Interviewer: The target is threonylcarbamoyl-AMP synthase from Pseudomonadota.

Target sequence: MSTAESREGAQPGLHAYLRRGGVIAYPTESCYGLGCDPRNAAALRRLIRLKGRDAGKGMLLIADRYRRLQPFVGALSPTGRARMRRSWPGPVTWVVPASRRCPPELTGGRTTVAVRVTAHRPAAALCRSLGTALVSTSANKSGHTPAKTAAQCRRMFGARVRVVDGRIGTRRRPSTLIDLATGKILRA

Starting binder: MKKKELLKELKKLLKEYKKTEKELKKYDHYGKVKDKKDDEEYDRLKKKDNKLWDKIEEIYEELEKAQ

Backbone model:
């Protein structure tokens, strides 16, 4: 059955795979997500190619704690940071100023990046065990229903994606998306 | 550490964070940067910004325990 200790603990092959630019499928709250190491530009481009043309509009970053997101986030006011802190861990994704070091593949041509400290335990555990934030986008090709099982991911993407087995959460829709600067809800 | 001391330290750190954030904004323009001196100053300020927030977070956590 489950190898929970293997999935939550360090997976040496997985670290190396991600560092070399590999793309993974992993469980999130509503579906499987595609992810990669956000510091690896070739990985970001590979993920965009897997998703088709819509992936170029920018992608989310998720983490188990804010420290892993810090390299991608620009200067924030104390008030803005406190608002983010109060919403996390949770289903809220904040659109924030991108740091000077944020890859353009993550911003999609904007000056902002979308970030979340996830409350979904399997995703958070994966980030913790890997020691990094992960890119997050739904595990589908453009216009298709996202995968909800590991088997669906394998059928859809084949050998191009390494699947991290696990349970998706019970949330029926994507995270709430809020612009930090304006407070506007971009997606409920 | 007593609640009063935590609140005093929090106020001090938030002041430093706000100053650091304002300075960081001068160098934190998203886009291309060609000046090595600007890159070094950005990295220094970003590291300071991150450390200040980590300390602030620790104090928030201590205050939550005291309730």
């Amino acid at each position: 059955m489950s190898t929970a200790e293997s999935r939550e603990g360090a997976q040496p092959g997985l670290h190396a795979y991600l560092r070399r630019g590999g793309v993974i499928a992993y469980p999130t709250e509503s579906c499987y997500g595609l992810g990669c190491d956000p510091r690896n530009a070739a990985a970001l481009r590979r993920l965009i190619r897997l998703k088709g043309r819509d992936a170029g509009k920018g992608m989310l970053l998720i983490a188990d704690r804010y420290r892993r997101l810090q390299p991608f986030v620009g200067a924030l006011s104390p008030t803005g940071r406190a608002r983010m802190r109060r919403s996390w861990p949770g289903p809220v994704t904040w659109v924030v100023p991108a740091s000077r070091r944020c890859p353009p593949e993550l911003t999609g041509g904007r000056t902002t990046v979308a970030v979340r400290v996830t409350a979904h335990r399997p995703a958070a555990a994966l980030c913790r065990s890997l020691g990094t934030a992960l890119v997050s986008t739904s595990a589908n090709k453009s216009g298709h229903t996202p995968a909800k099982t590991a088997a669906q991911c394998r059928r859809m993407f084949g050998a191009r994606v390494r699947v991290v087995d696990g349970r998706i959460g019970t949330r029926r829709r994507p995270s709430t998306l809020i612009d930090l600067a304006t407070g506007k809800i971009l997606r409920a | 550490m007593k609640k009063k001391e935590l609140l005093k330290e929090l106020k001090k750190l938030l002041k430093e964070y706000k100053k650091t954030e304002k300075e960081l904004k001068k160098y934190d323009h998203y886009g291309k940067v060609k000046d090595k001196k600007d890159d070094e100053e950005y990295d220094r300020l970003k590291k300071k910004d991150n450390k200040l927030w980590d300390k602030i977070e620790e104090i928030y956590e201590e205050l939550e325990k005291a309730q």

All structures and effects on binding here are computed, with no experimental test. What does the binder mutation Y60N do?

Designer: It underperforms the starting design in silico. Y60, on the binder's second helix, rests against target R85. Asparagine hardly reaches that arginine, so the ring's broad surface is probably missed.

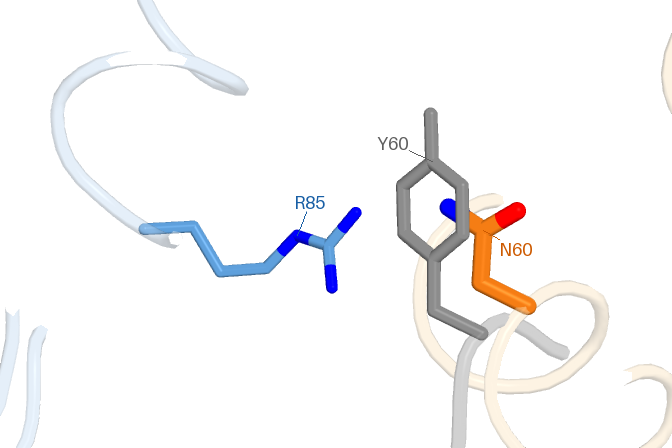
Y60N beside target R85, with the old side chain gray, the new one orange and the target blue. In every panel, a dashed line is a polar contact in that particular model; a bond that most other predictions lack is treated as absent in the text.

Interviewer: And E21G+E57L+E64K?

Designer: That is predicted to be very harmful. E21, on the first helix, lies against target A75, L76 and S77, while E57 and E64, on the second, form salt bridges with target R85. The variant has no reliable placement. Lost packing and lost charge pairing could both contribute.

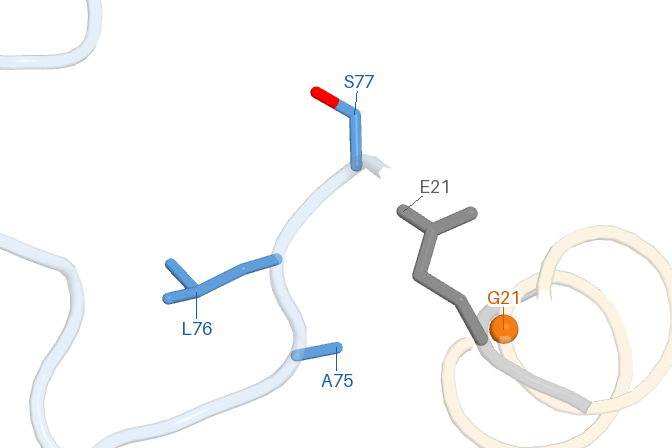
E21G overlaid on the earlier pose, near target A75, L76 and S77.

Interviewer: What about Y17Q+W53Q?

Designer: It underperforms badly in silico. Binder Y17 hydrogen-bonds to the backbone of target L76 and touches P78, while W53, on the other helix, leans on target R81. With glutamines, no convincing pose emerges. Aromatic surface may matter, but neither mutation is isolated.

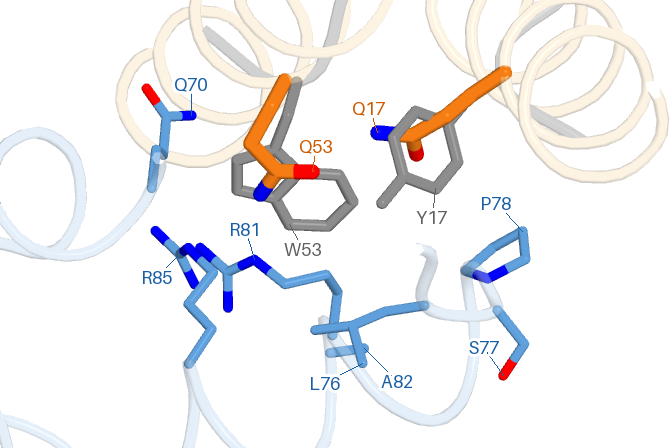
Y17Q+W53Q overlaid on the earlier pose, near target L76, P78, R81 and R85.

Interviewer: How does D35F fare?

Designer: The prediction is strongly harmful. D35, in the binder's loop, only grazes target R100, yet phenylalanine leaves the pose uncertain. The contacts don't explain so large an effect.

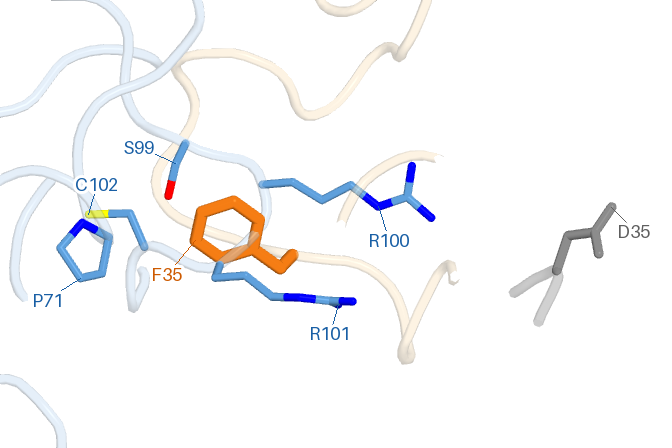
D35F overlaid on the earlier pose, near target S99, R100 and R101.

Interviewer: And E21S+E57K?

Designer: It underperforms by a wide margin in silico. Serine shortens a side chain that meets target A75 through S77, and lysine reverses a charge paired with target R85. Either could be responsible, and there is no dependable pose to inspect.

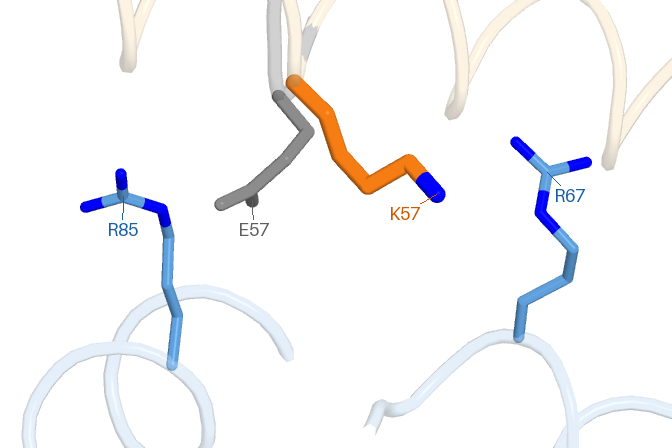
E57K overlaid on the earlier pose, near target R67 and R85.

Interviewer: What happens with Y27W?

Designer: It is predicted to be harmful. At the end of the first helix, the backbone of Y27 hydrogen-bonds to target R100. With tryptophan that bond goes, as does binder D28's bond to the R100 backbone. Binder Y30 also loses its packing against target A98 and C102, suggesting a disturbed loop.

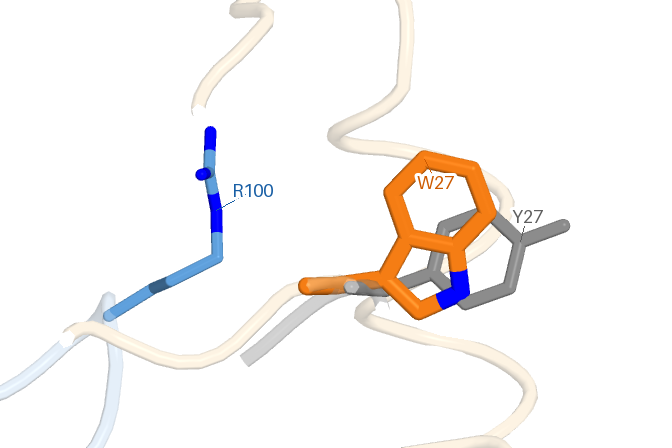
Y27W beside target R100.

Interviewer: And Y27F+Y30F?

Designer: This underperforms in silico, so the starting design remains the incumbent. Phenylalanine lacks the hydroxyl of loop residue Y30, and hydrogen bonds to target T107 and the C102 backbone vanish as the ring shifts toward P104 and G109. Binder positions 27 and 28 also lose their bonds to target R100, as with Y27W, so Y30F need not be the cause.

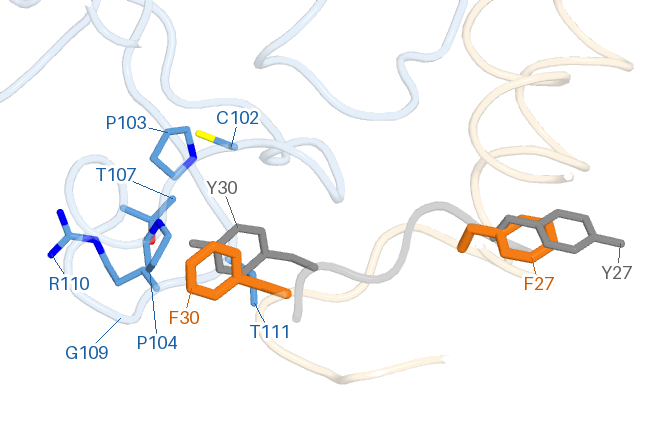
Y27F+Y30F with target C102, P104, T107, G109 and T111.

Interviewer: What does N50Q do?

Designer: It outperforms in silico and becomes the incumbent. On the second helix, asparagine touches target Q70, while the longer glutamine also reaches R67. Binder K46 gains contacts with target Q70 and P71. This closer fit apparently outweighs the loss of hydrogen bonds from binder Y17 and D28 and of packing by L24.

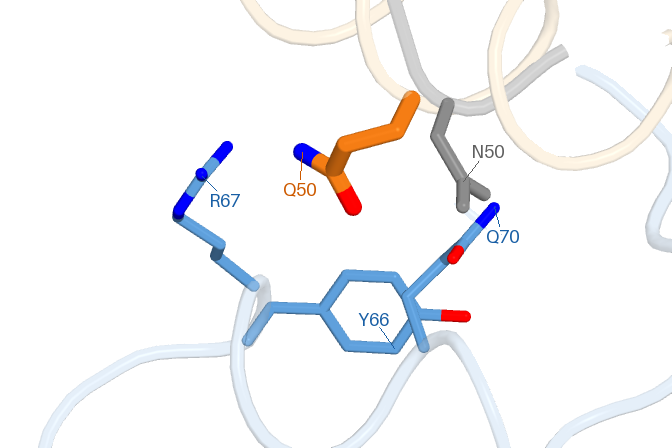
N50Q beside target Y66, R67 and Q70.

Interviewer: How about L7Q+Y17E?

Designer: The pair is predicted to be helpful, and both join the incumbent. They lie on the first helix, where position 7 has no lasting target contact before or after. Position 17 trades contact with target P78 for salt bridges to R81 and R85. Binder D49 also pairs with R81, and D28 regains its bond to target R100. Charge matching is the likely benefit, though Y17E is never assessed alone.

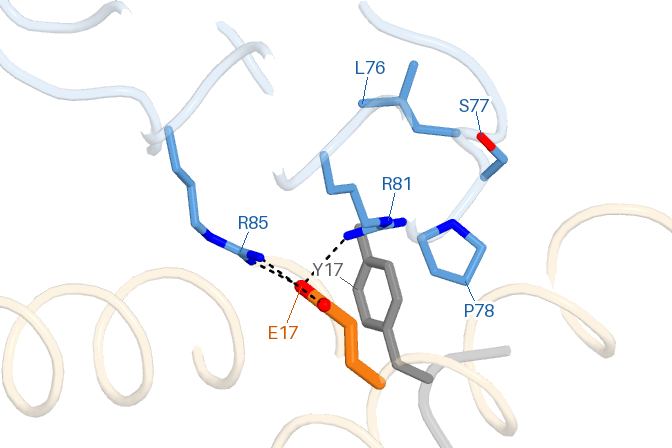
Y17E near target P78, R81 and R85.

Interviewer: And E17K+H29N?

Designer: In silico, it greatly underperforms the incumbent. Lysine gives up those salt bridges and puts a positive charge beside target R81. The pose shifts, and binder D28 and Y30 lose packing. Loop position 29 only brushes target R100 either way, which makes the charge reversal the likelier cause.

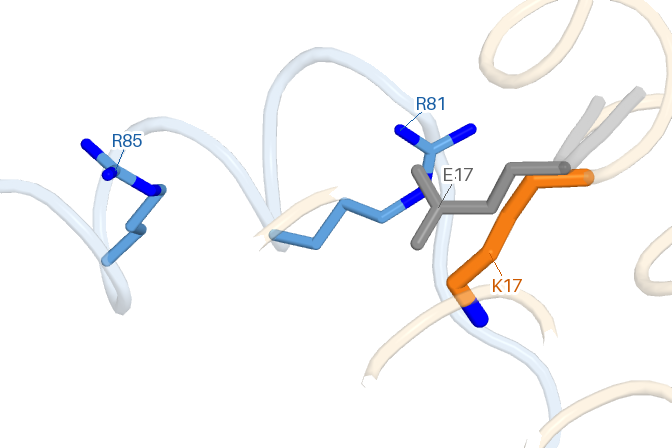
E17K beside target R81 and R85.

Interviewer: What about Y30R?

Designer: It is predicted to be harmless but no improvement, so the incumbent keeps tyrosine. The ring's contacts with target A98, C102, T107 and T111 give way to a hydrogen bond with the S99 backbone. Binder D28 loses contacts, while binder D38 pairs with target R100 and binder E21 meets target A75. The gains and losses may cancel.

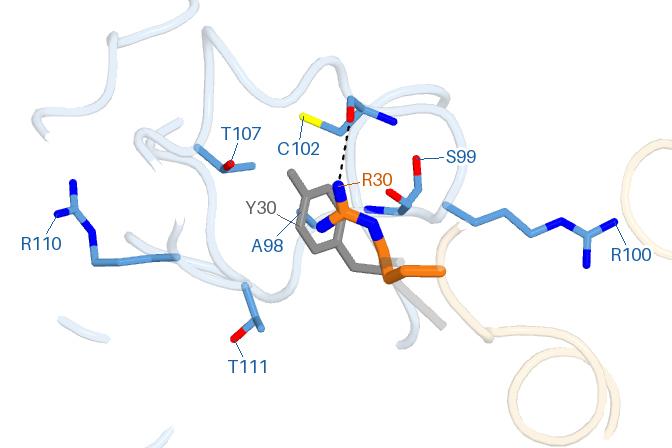
Y30R among target A98, S99, C102, T107 and T111.

Interviewer: How does Y42N+Y60R do?

Designer: It underperforms in silico. Y42, on the second helix, lies against target R100 and R101, whereas asparagine touches only R100. Binder D39 also loses its salt bridge to R101. At binder position 60, arginine replaces ring packing on target R85 with a nearby like charge. Either mutation could hurt.

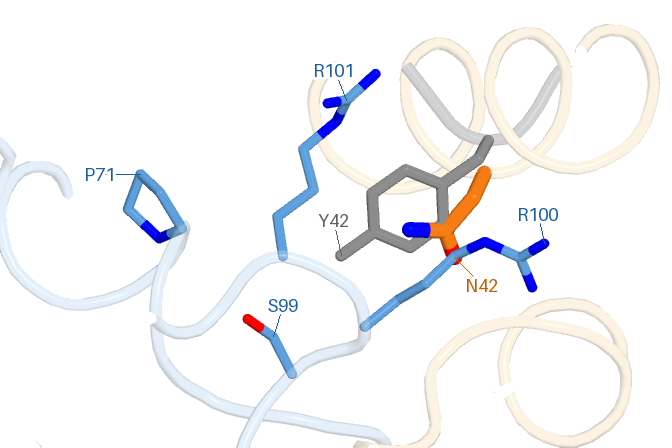
Y42N near target R100 and R101.

Interviewer: And Y30E+K46E?

Designer: Together they are predicted to be very harmful. The binder adopts a different pose, in which E30 finds no stable partner. K46, on the second helix, normally hydrogen-bonds to the backbones of target Q70 and V73, but E46 merely skims R65. Glutamate cannot donate to backbone carbonyls as lysine does, which may be part of the reason.

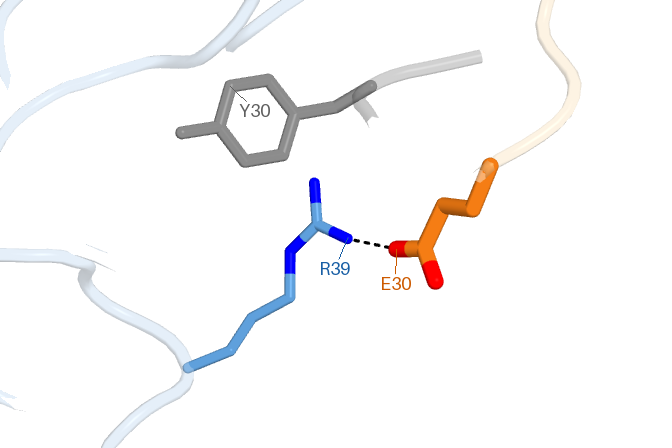
Y30E near target R39, with the old binder overlaid on the new pose.

Interviewer: What comes of K32N+K34L+D54E?

Designer: It outperforms the incumbent in silico, and all three are kept. In the loop, position 32 goes from no lasting contact to bonding target R100 through its backbone. L34 still lies against R100 but lacks the lysine's hydrogen bond. On the second helix, E54 keeps contact with target R67 but loses the aspartate's salt bridges to R65 and R67. Binder D28 and Y30 gain hydrogen bonds to target S99 and A98, while binder Y27 loses its bond to R100. A better seated, less positive loop might explain the gain, but no single mutation can be credited.

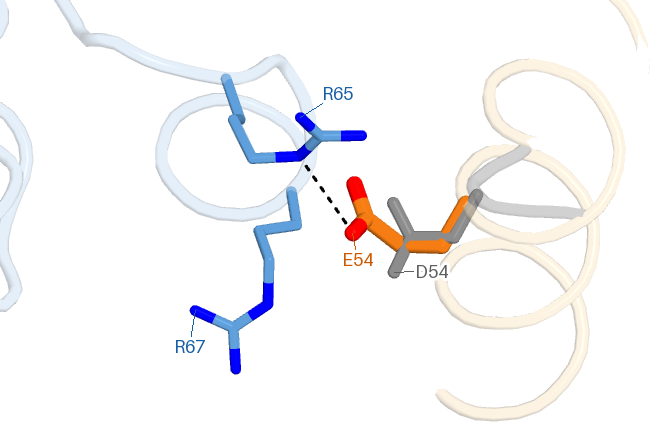
D54E beside target R65 and R67.

Interviewer: And W53R?

Designer: It is predicted to be severely harmful. Tryptophan, on the second helix, nestles against target Y66, R81 and R85. With arginine, the binder cannot be placed reliably, plausibly because a broad ring becomes a positive charge beside two others.

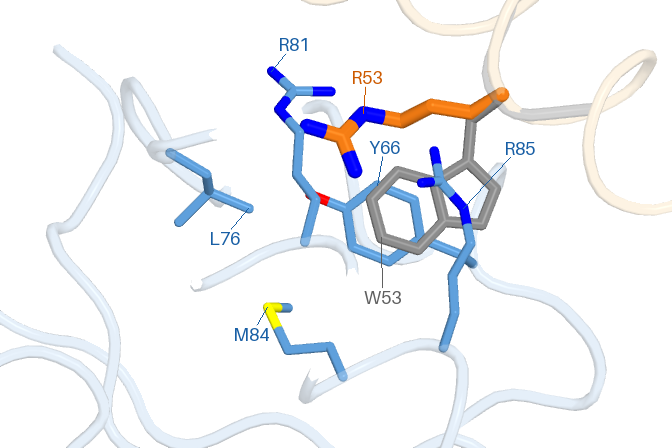
W53R overlaid on the earlier pose, near target Y66, R81 and R85.

Interviewer: Which design is best overall?

Designer: The one carrying L7Q+Y17E+K32N+K34L+N50Q+D54E. It far outperforms the start in silico, and its interface is predicted with confidence.

Its sequence: MKKKELQKELKKLLKEEKKTEKELKKYDHYGNVLDKKDDEEYDRLKKKDQKLWEKIEEIYEELEKAQ

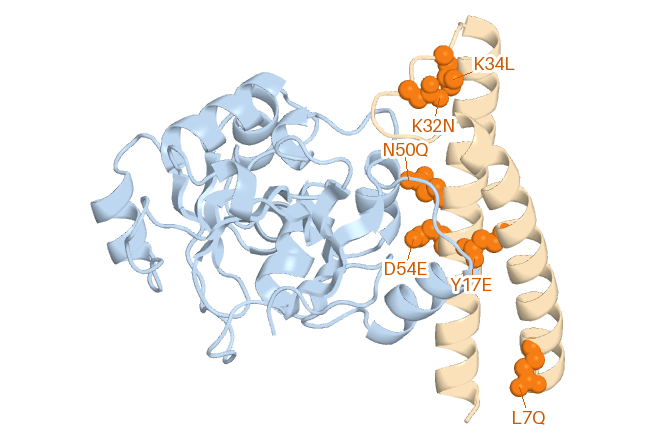
The final complex, with the target pale blue, the binder pale orange and the mutated side chains as orange spheres.

Interviewer: What does this target want from a binder?

Designer: The predictions favor acids and aromatic rings against its arginine-rich surface. Around target R81 and R85, that means binder E17 and D49 for salt bridges, and W53 and Y60 for packing. Single mutations support both rings. Near target R67 and Q70, they favor the reach of glutamine at 50 and, less certainly, a lysine at 46 to bond with the target backbone.

Target A98 through R101 is held in the model by hydrogen bonds from the binder's loop, many through its backbone, along with binder Y42 and the acids D39 and D43. Binder Y27 and D35 are best left alone despite their sparse contacts, while position 30 accepts tyrosine or arginine.

The predictions disfavor positive charges facing target R81 and R85, smaller side chains in place of the packing rings, and changes that unseat the loop. Individual salt bridges and hydrogen bonds appear expendable when the fit improves elsewhere.